Biochemist: The target is a three-helix bundle dimerization domain-containing protein from Nocardioides sp., perhaps one domain of it, and the binder is an 84-residue minibinder.
Target sequence: MATMTEPEMVALVTTRLHDRLPDFSPRQIEEEVVAVLSTFAASKVRSFLPILVERQALMRLHGLSGRDGAEPPQDAQSI
Starting binder sequence: SAEAERLKARNAALDPRGVMLIWRMEDGERTPEVIAEAREVLRQLEEVHRRLRAYDPAYITDEDRASIRFFRQELREAERYAQQ

The predicted pose of the binder on its target:
Amino acid sequence: MATMTEPEMVALVTTRLHDRLPDFSPRQIEEEVVAVLSTFAASKVRSFLPILVERQALMRLHGLSGRDGAEPPQDAQSI
Amino acid sequence: SAEAERLKARNAALDPRGVMLIWRMEDGERTPEVIAEAREVLRQLEEVHRRLRAYDPAYITDEDRASIRFFRQELREAERYAQQ
């Protein structure tokens, strides 16, 4: 399919991340993917959103496995 | 604004093709066919982004610009790899 819906994107990104991070459940990964996706809500045009979401969710999940899941990026202030 | 809507629609059609091409190249699929399609999609996206920015800079964020730079990097790496 040439057009990707948001649920399709979340599913694809979750699957790709689970392949890399088998110690996290798909539900844990999906929750992080959705959370990251919500941080991009402010813009009318979002180039390669699935790529950005995948990369940021991966960073966040690595932070959780390492230690503290604490601080969101400072530039995540949308609007 | 009809022009901006047309450009947004064109971007919406190209964007998922770009995503799938990036993932294919990252997964090791760097065939001449994939590279040629990626080169053409990138060219069209750069044109659409340029025109959207000229119409209204707010349509293209810094994150959007970084995403295009990333695609360009991925393509250059795939091309270099295919030369080897």
How does the starting design sit?

Structural biologist: Binder helices 1 and 3 make most of the contact. Target Phe48 is the hub, touched by binder Asp15, Val19, Ile22, Leu45, Ser67, Ile68 and Phe71. Binder Trp23 lies over target Leu12, Val13, Arg16, Pro50, Ile51 and Glu54, while binder Glu26 and Asp27 form salt bridges with target Arg16. Nothing here is measured: the structures are modelled, and each verdict comes from a prediction model's scoring of the interface, not from an experiment.

Biochemist: Trial 1 makes F71L, in helix 3 of the binder, facing target Phe48. What happens?

Structural biologist: The modelled interaction gets stronger, and F71L is carried into the reference. Both the old phenylalanine and the new leucine pack against target Phe48, so the contacts alone don't explain the gain.

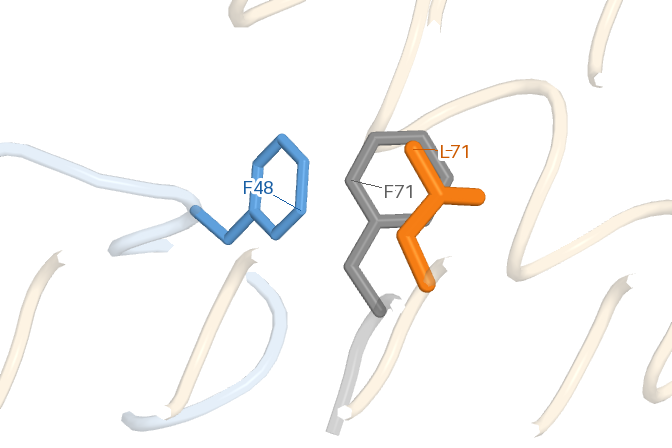
Close-up of F71L, with the old side chain in gray, the new one in orange and target Phe48 in blue. Throughout, dashed lines are the polar contacts of just the one model drawn; the text goes by what most predictions agree on, which may be fewer bonds.

Biochemist: Trial 2 makes W23L, in helix 1. How does leucine do in place of that tryptophan?

Structural biologist: It is predicted to be strongly deleterious, so the reference keeps Trp23. That residue covers six target residues and hydrogen-bonds to Glu54. With leucine, the model settles on no reliable binding pose. Leucine is greasy but much smaller and not aromatic, which probably leaves too much of this surface uncovered.

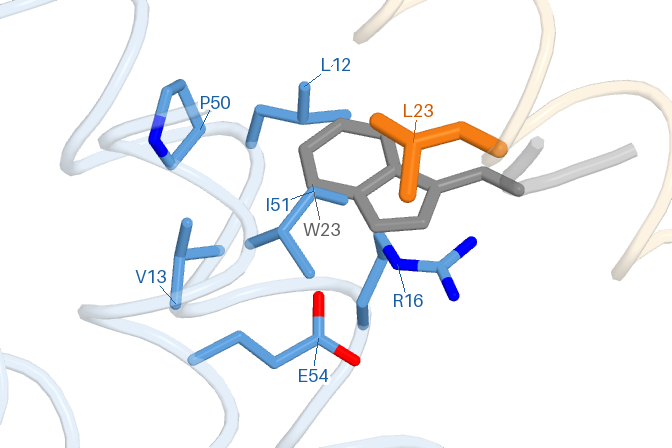
Close-up of W23L with target Leu12, Val13, Arg16, Pro50, Ile51 and Glu54.

Biochemist: Trial 3 pairs I22M/W23K, neighbors in helix 1. What does the pair do?

Structural biologist: The modelled interaction gets much weaker, and neither substitution is kept. In the reference, Ile22 packs on target Phe48 and Ile51, beside the Trp23 contacts. The variant has no dependable pose to read. A charged lysine is a likely poor match for the hydrophobic part of the tryptophan site, though the pair can't show what Met22 does by itself.

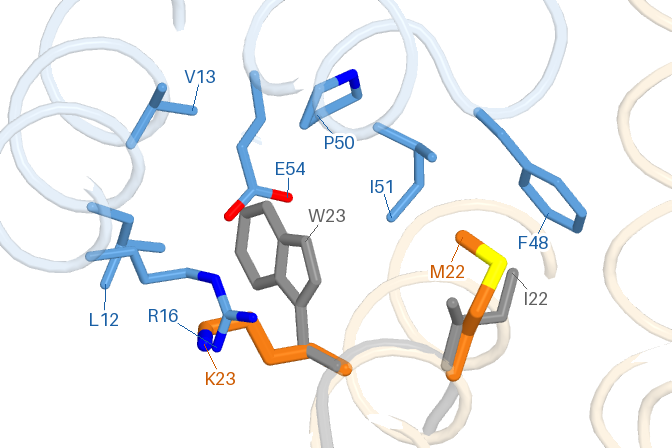
Close-up of I22M/W23K, laid onto the earlier design's pose, with target Leu12, Val13, Arg16, Phe48, Pro50, Ile51 and Glu54.

Biochemist: Trial 4 combines M20K in helix 1 with F70L in helix 3. Where does that lead?

Structural biologist: To a weaker predicted interaction; the reference is unchanged. Met20 only grazes target Met4, and Lys20 finds no lasting partner. Phe70 packs on target Ile51 and Arg55, whereas Leu70 keeps only Arg55. The smaller side chain may reach less of the surface, but the two substitutions aren't separated.

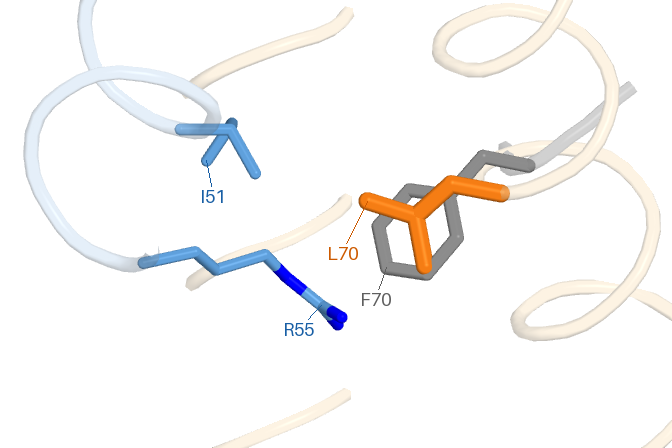
Close-up of F70L with target Ile51 and Arg55.

Biochemist: Trial 5 joins D27E in helix 1, L45F in helix 2 and L71R in helix 3. What is the verdict?

Structural biologist: Strongly deleterious, by prediction, and all three are dropped. Before the change, Asp27 pairs with target Arg16, while Leu45 and Leu71 both pack on target Phe48. Afterwards no trustworthy pose remains. Placing a charged arginine against Phe48 is a plausible cause, but the trial can't single it out.

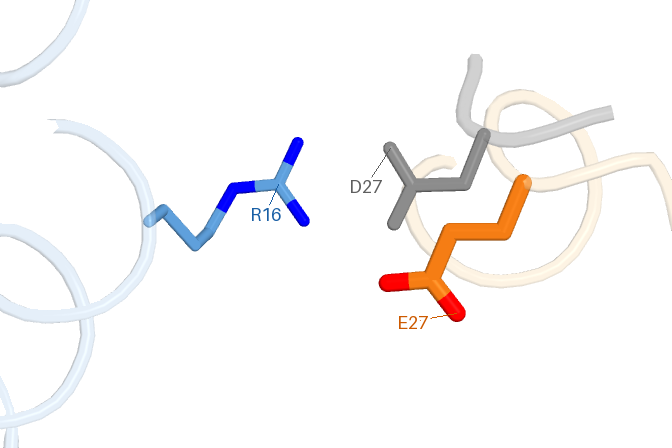
Close-up of D27E, laid onto the earlier design's pose, with target Arg16.

Biochemist: Trial 6 makes A58E, in a loop, and D64N, in helix 3. How do they fare together?

Structural biologist: The modelled interaction gets weaker, so Ala58 and Asp64 stay. Position 58 has no steady target contact either way. Asp64 hydrogen-bonds to target Ser47, including its backbone; Asn64 still packs there but loses those bonds. Binder Asp15 gains packing on Ser47, which evidently doesn't compensate. The lost hydrogen bonds may matter, though A58E can't be excluded.

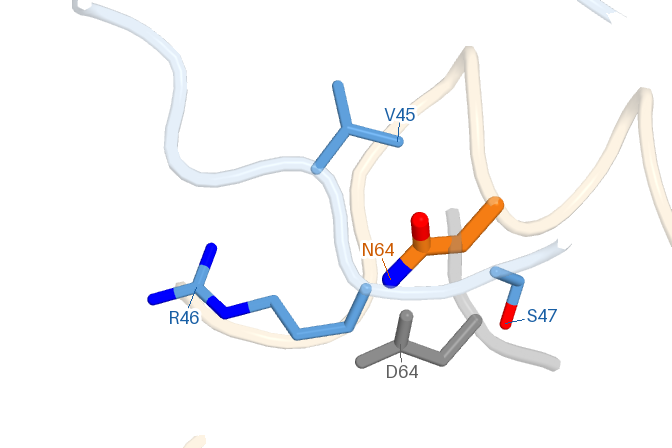
Close-up of D64N with target Val45, Arg46 and Ser47.

Biochemist: Trial 7 brings G18A in helix 1 and Y59L in a loop. Does the interface respond?

Structural biologist: It does, for the worse, and the reference keeps both original residues. Gly18 merely brushes target Phe48, and Ala18 packs on it properly. Residue 59 has no steady contact before or after. Meanwhile, binder Asp64 loses its packing on target Ser47. The added methyl group may disturb a close fit, but the contacts don't settle which substitution is responsible.

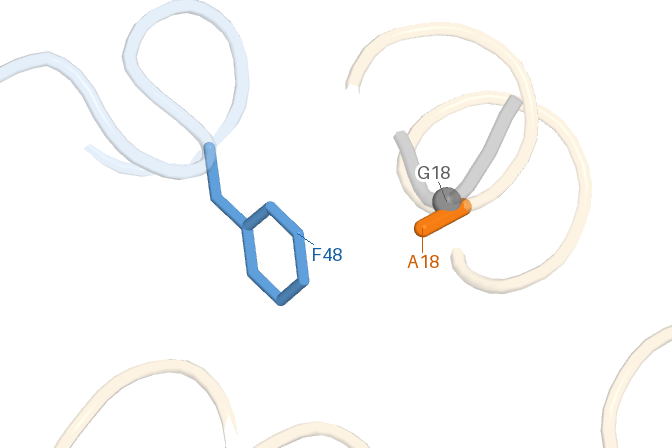
Close-up of G18A with target Phe48.

Biochemist: Trial 8 groups P16M and W23K in helix 1 with S67T in helix 3. What comes of it?

Structural biologist: A much weaker modelled interaction, with nothing carried forward. Pro16 has only a slight touch on target Ala2, while Trp23 holds its broad patch and Ser67 hydrogen-bonds to the backbone of target Ser47. The variant gives no reliable pose. Losing the tryptophan's aromatic surface is a likely contributor, but Met16 and Thr67 can't be judged separately.

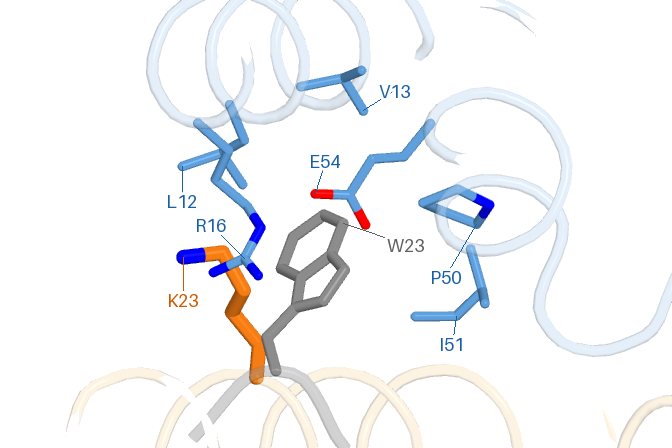
Close-up of W23K, laid onto the earlier design's pose, with target Leu12, Val13, Arg16, Pro50, Ile51 and Glu54.

Biochemist: Trial 9 combines D15N in helix 1 with S67D and R69E in helix 3. What changes?

Structural biologist: The interaction is predicted to get stronger, and all three substitutions enter the reference. The pose shifts. Asn15 now hydrogen-bonds to target Ser47, and Asp67 bonds to Ser47 and to the backbones of Arg46 and Ser47. Binder Asp62 and Glu63 gain contact with target Lys44, and Glu63 also meets Arg46. Some contacts disappear, including the salt bridge from binder Glu26 to target Arg16. Acidic residues plausibly suit the basic Lys44 and Arg46, but credit belongs to the set; Glu69 itself has no steady contact.

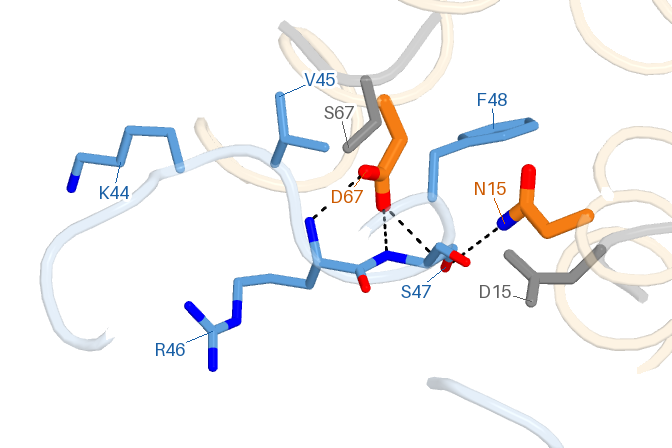
Close-up of D15N/S67D, with the old binder laid onto the new pose and target Lys44, Val45, Arg46, Ser47 and Phe48.

Biochemist: Trial 10 makes V19P and I22K in helix 1, plus F70R in helix 3. How does that compare?

Structural biologist: Far worse in the predictions, so the reference stands. There, Val19 and Ile22 pack on target Phe48 and Ile51, and Phe70 now covers Phe48, Ile51 and Leu52. No confident arrangement survives the substitutions. Two new positive charges at a hydrophobic site are a probable problem, and proline tends to disrupt a helix, but their effects are mixed here.

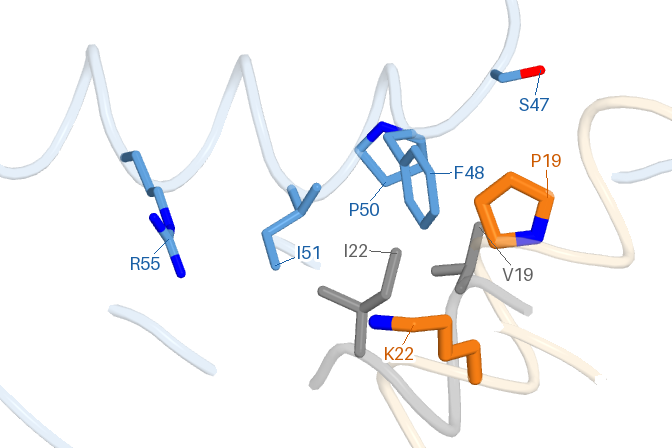
Close-up of V19P/I22K with target Ser47, Phe48, Pro50, Ile51 and Arg55.

Biochemist: Trial 11 joins P16A in helix 1 with D62T and F70H in helix 3. What is the result?

Structural biologist: Strongly deleterious, as modelled; none is retained. The pose shifts again. His70 hydrogen-bonds to target Arg55 but keeps only Ile51 from Phe70's hydrophobic contacts. Thr62 loses Asp62's contact with target Lys44, and residue 16 makes only a faint touch in either form. Binder Glu26 regains its salt bridge with target Arg16, yet that doesn't rescue the design. Histidine's more polar ring may suit this greasy site poorly, although three changes act at once.

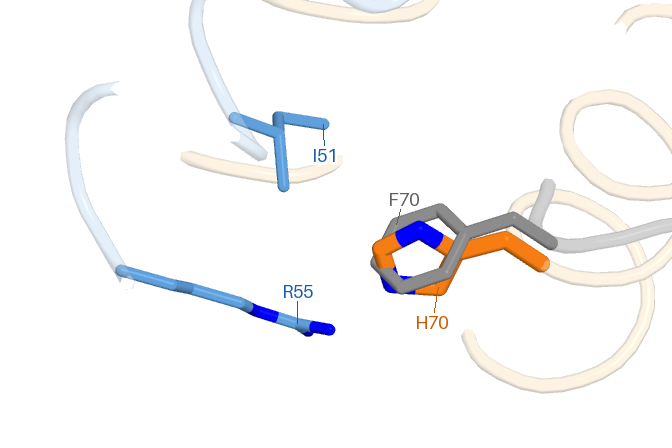
Close-up of F70H, with the old binder laid onto the new pose and target Ile51 and Arg55.

Biochemist: Trial 12 makes E26K alone, in helix 1. What does reversing the charge do?

Structural biologist: It weakens the modelled interaction, and Glu26 remains. In the reference, Glu26 forms a salt bridge with target Arg55, despite sitting near the like-charged Glu54. Lys26 instead places a positive charge near Arg55, so repulsion replacing attraction is the likely reason.

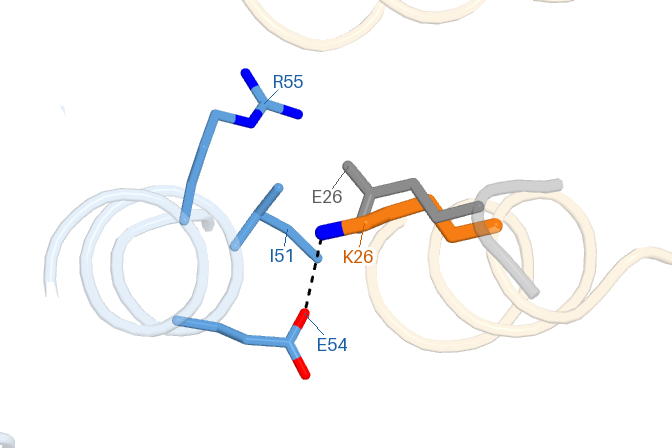
Close-up of E26K with target Ile51, Glu54 and Arg55.

Biochemist: Trial 13 combines E26Q in helix 1 with D67E and L71F in helix 3. Where does it land?

Structural biologist: Far below the reference, which is unchanged. Gln26 loses the salt bridge with target Arg55. Glu67 still bonds to target Ser47 but gives up its contacts with Arg46, while Phe71 packs on Phe48 just as Leu71 does. The pose moves, and binder Asp62 and Glu63 lose target Lys44. Weaker charge pairing with the basic residues may contribute, but the trial doesn't apportion blame.

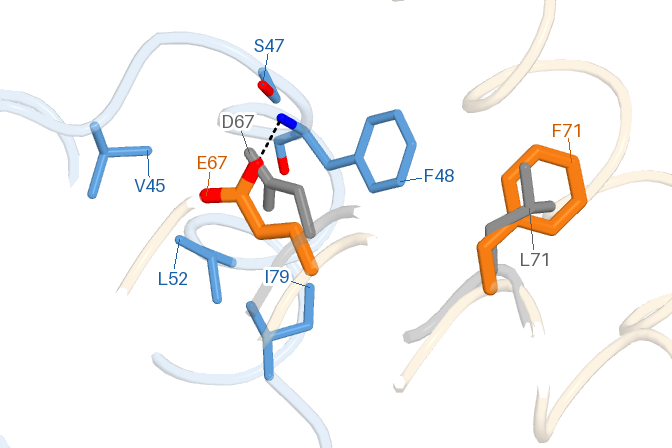
Close-up of D67E/L71F, with the old binder laid onto the new pose and target Val45, Ser47, Phe48, Leu52 and Ile79.

Biochemist: Trial 14 pairs P16L and M25F, both in helix 1. What do they do?

Structural biologist: Together they are predicted to be beneficial, and both join the reference. Leu16 packs on target Ala2, where Pro16 only skims Thr3. Phe25 packs on target Ser78 and Ile79, where Met25 has no steady contact. The extra hydrophobic contact near the target's two ends plausibly helps, with the shares of each unknown.

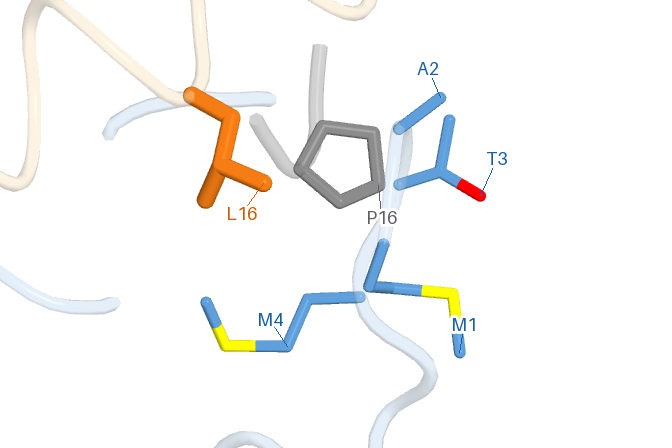
Close-up of P16L with target Met1, Ala2, Thr3 and Met4.

Biochemist: Trial 15 makes D27Y in helix 1 and F70Y in helix 3. Do the tyrosines suit their sites?

Structural biologist: Not according to the model: the interaction gets weaker, and Asp27 and Phe70 stay. Tyr27 packs on target Arg16, Arg20 and Glu54 and hydrogen-bonds to the last two, but Asp27's salt bridge with Arg16 is gone. Tyr70 gains a hydrogen bond to target Arg55 and loses Ile51. The missing charge pair may outweigh the new bonds, though the pair of substitutions leaves this open.

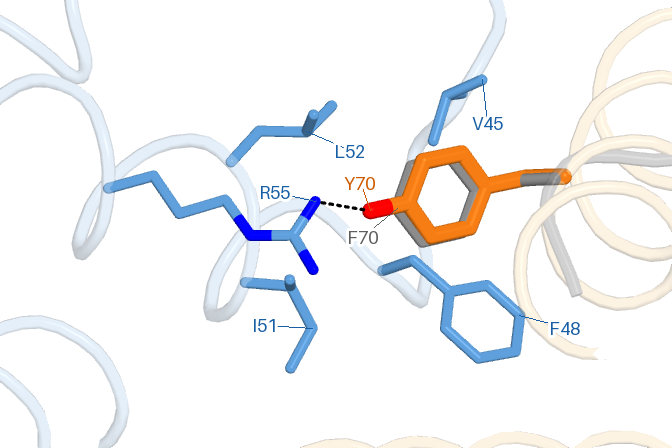
Close-up of F70Y with target Val45, Phe48, Ile51, Leu52 and Arg55.

Biochemist: Trial 16 makes G18I alone, in helix 1. How does the larger side chain behave?

Structural biologist: It is predicted to be deleterious, so Gly18 stays. Ile18 does pack on target Phe48, but binder Ile22 loses that same residue and binder Asp67 loses target Arg46. The bulk probably crowds its neighbors, costing more than it adds.

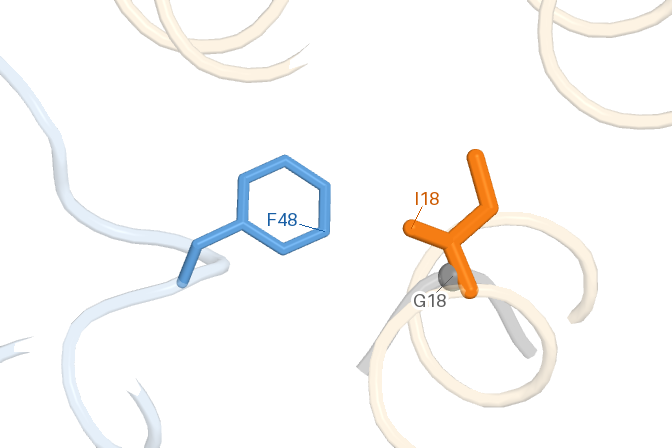
Close-up of G18I with target Phe48.

Biochemist: Which design is best overall, and what does it carry?

Structural biologist: The reference from trial 14, with F71L, D15N/S67D/R69E and P16L/M25F. Its predicted improvement over the start is large.
Final binder sequence: SAEAERLKARNAALNLRGVMLIWRFEDGERTPEVIAEAREVLRQLEEVHRRLRAYDPAYITDEDRADIEFLRQELREAERYAQQ

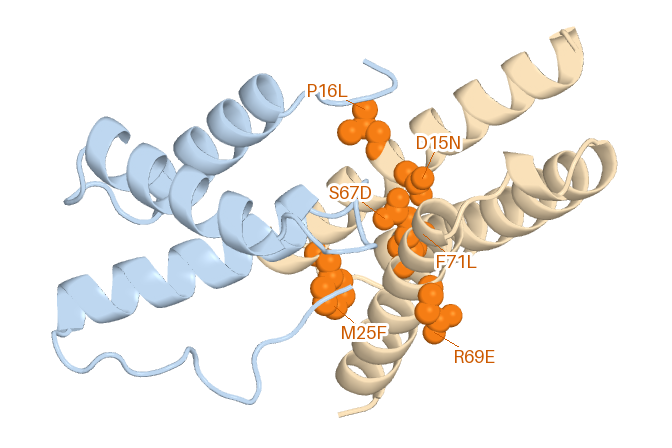
The whole final complex, with the target pale blue, the binder pale orange and the side chains that differ from the start shown as orange spheres.

Biochemist: So what does this target want from a binder?

Structural biologist: The predictions favor a hydrophobic core with acidic residues around it. Trp23 is the clearest anchor: leucine alone fails badly there, and both trials with lysine do too. Val19, Ile22 and Phe70 should stay hydrophobic around target Phe48 and Ile51. At 70, leucine, arginine, histidine and tyrosine all appear in losing trials, though never alone. Leucine is favored over phenylalanine at 71, and glycine at 18, where isoleucine alone does harm.

Around that core, the model favors negative charge facing the target's basic residues: Glu26 toward Arg55, Asp27 toward Arg16, and Asp62, Glu63 and Asp67 toward Lys44 and Arg46. Only the lysine swap at 26 is tested alone; the evidence for the others comes from combined substitutions. Asn15 and Asp67 also bond to Ser47, and Leu16 and Phe25 add greasy contact at the edges, again credited only as groups. What to avoid is positive charge in the core or beside Arg55, loss of the broad aromatic surface at 23, and bulk at 18. A new hydrogen bond, as with histidine or tyrosine at 70, is no guarantee of a better prediction.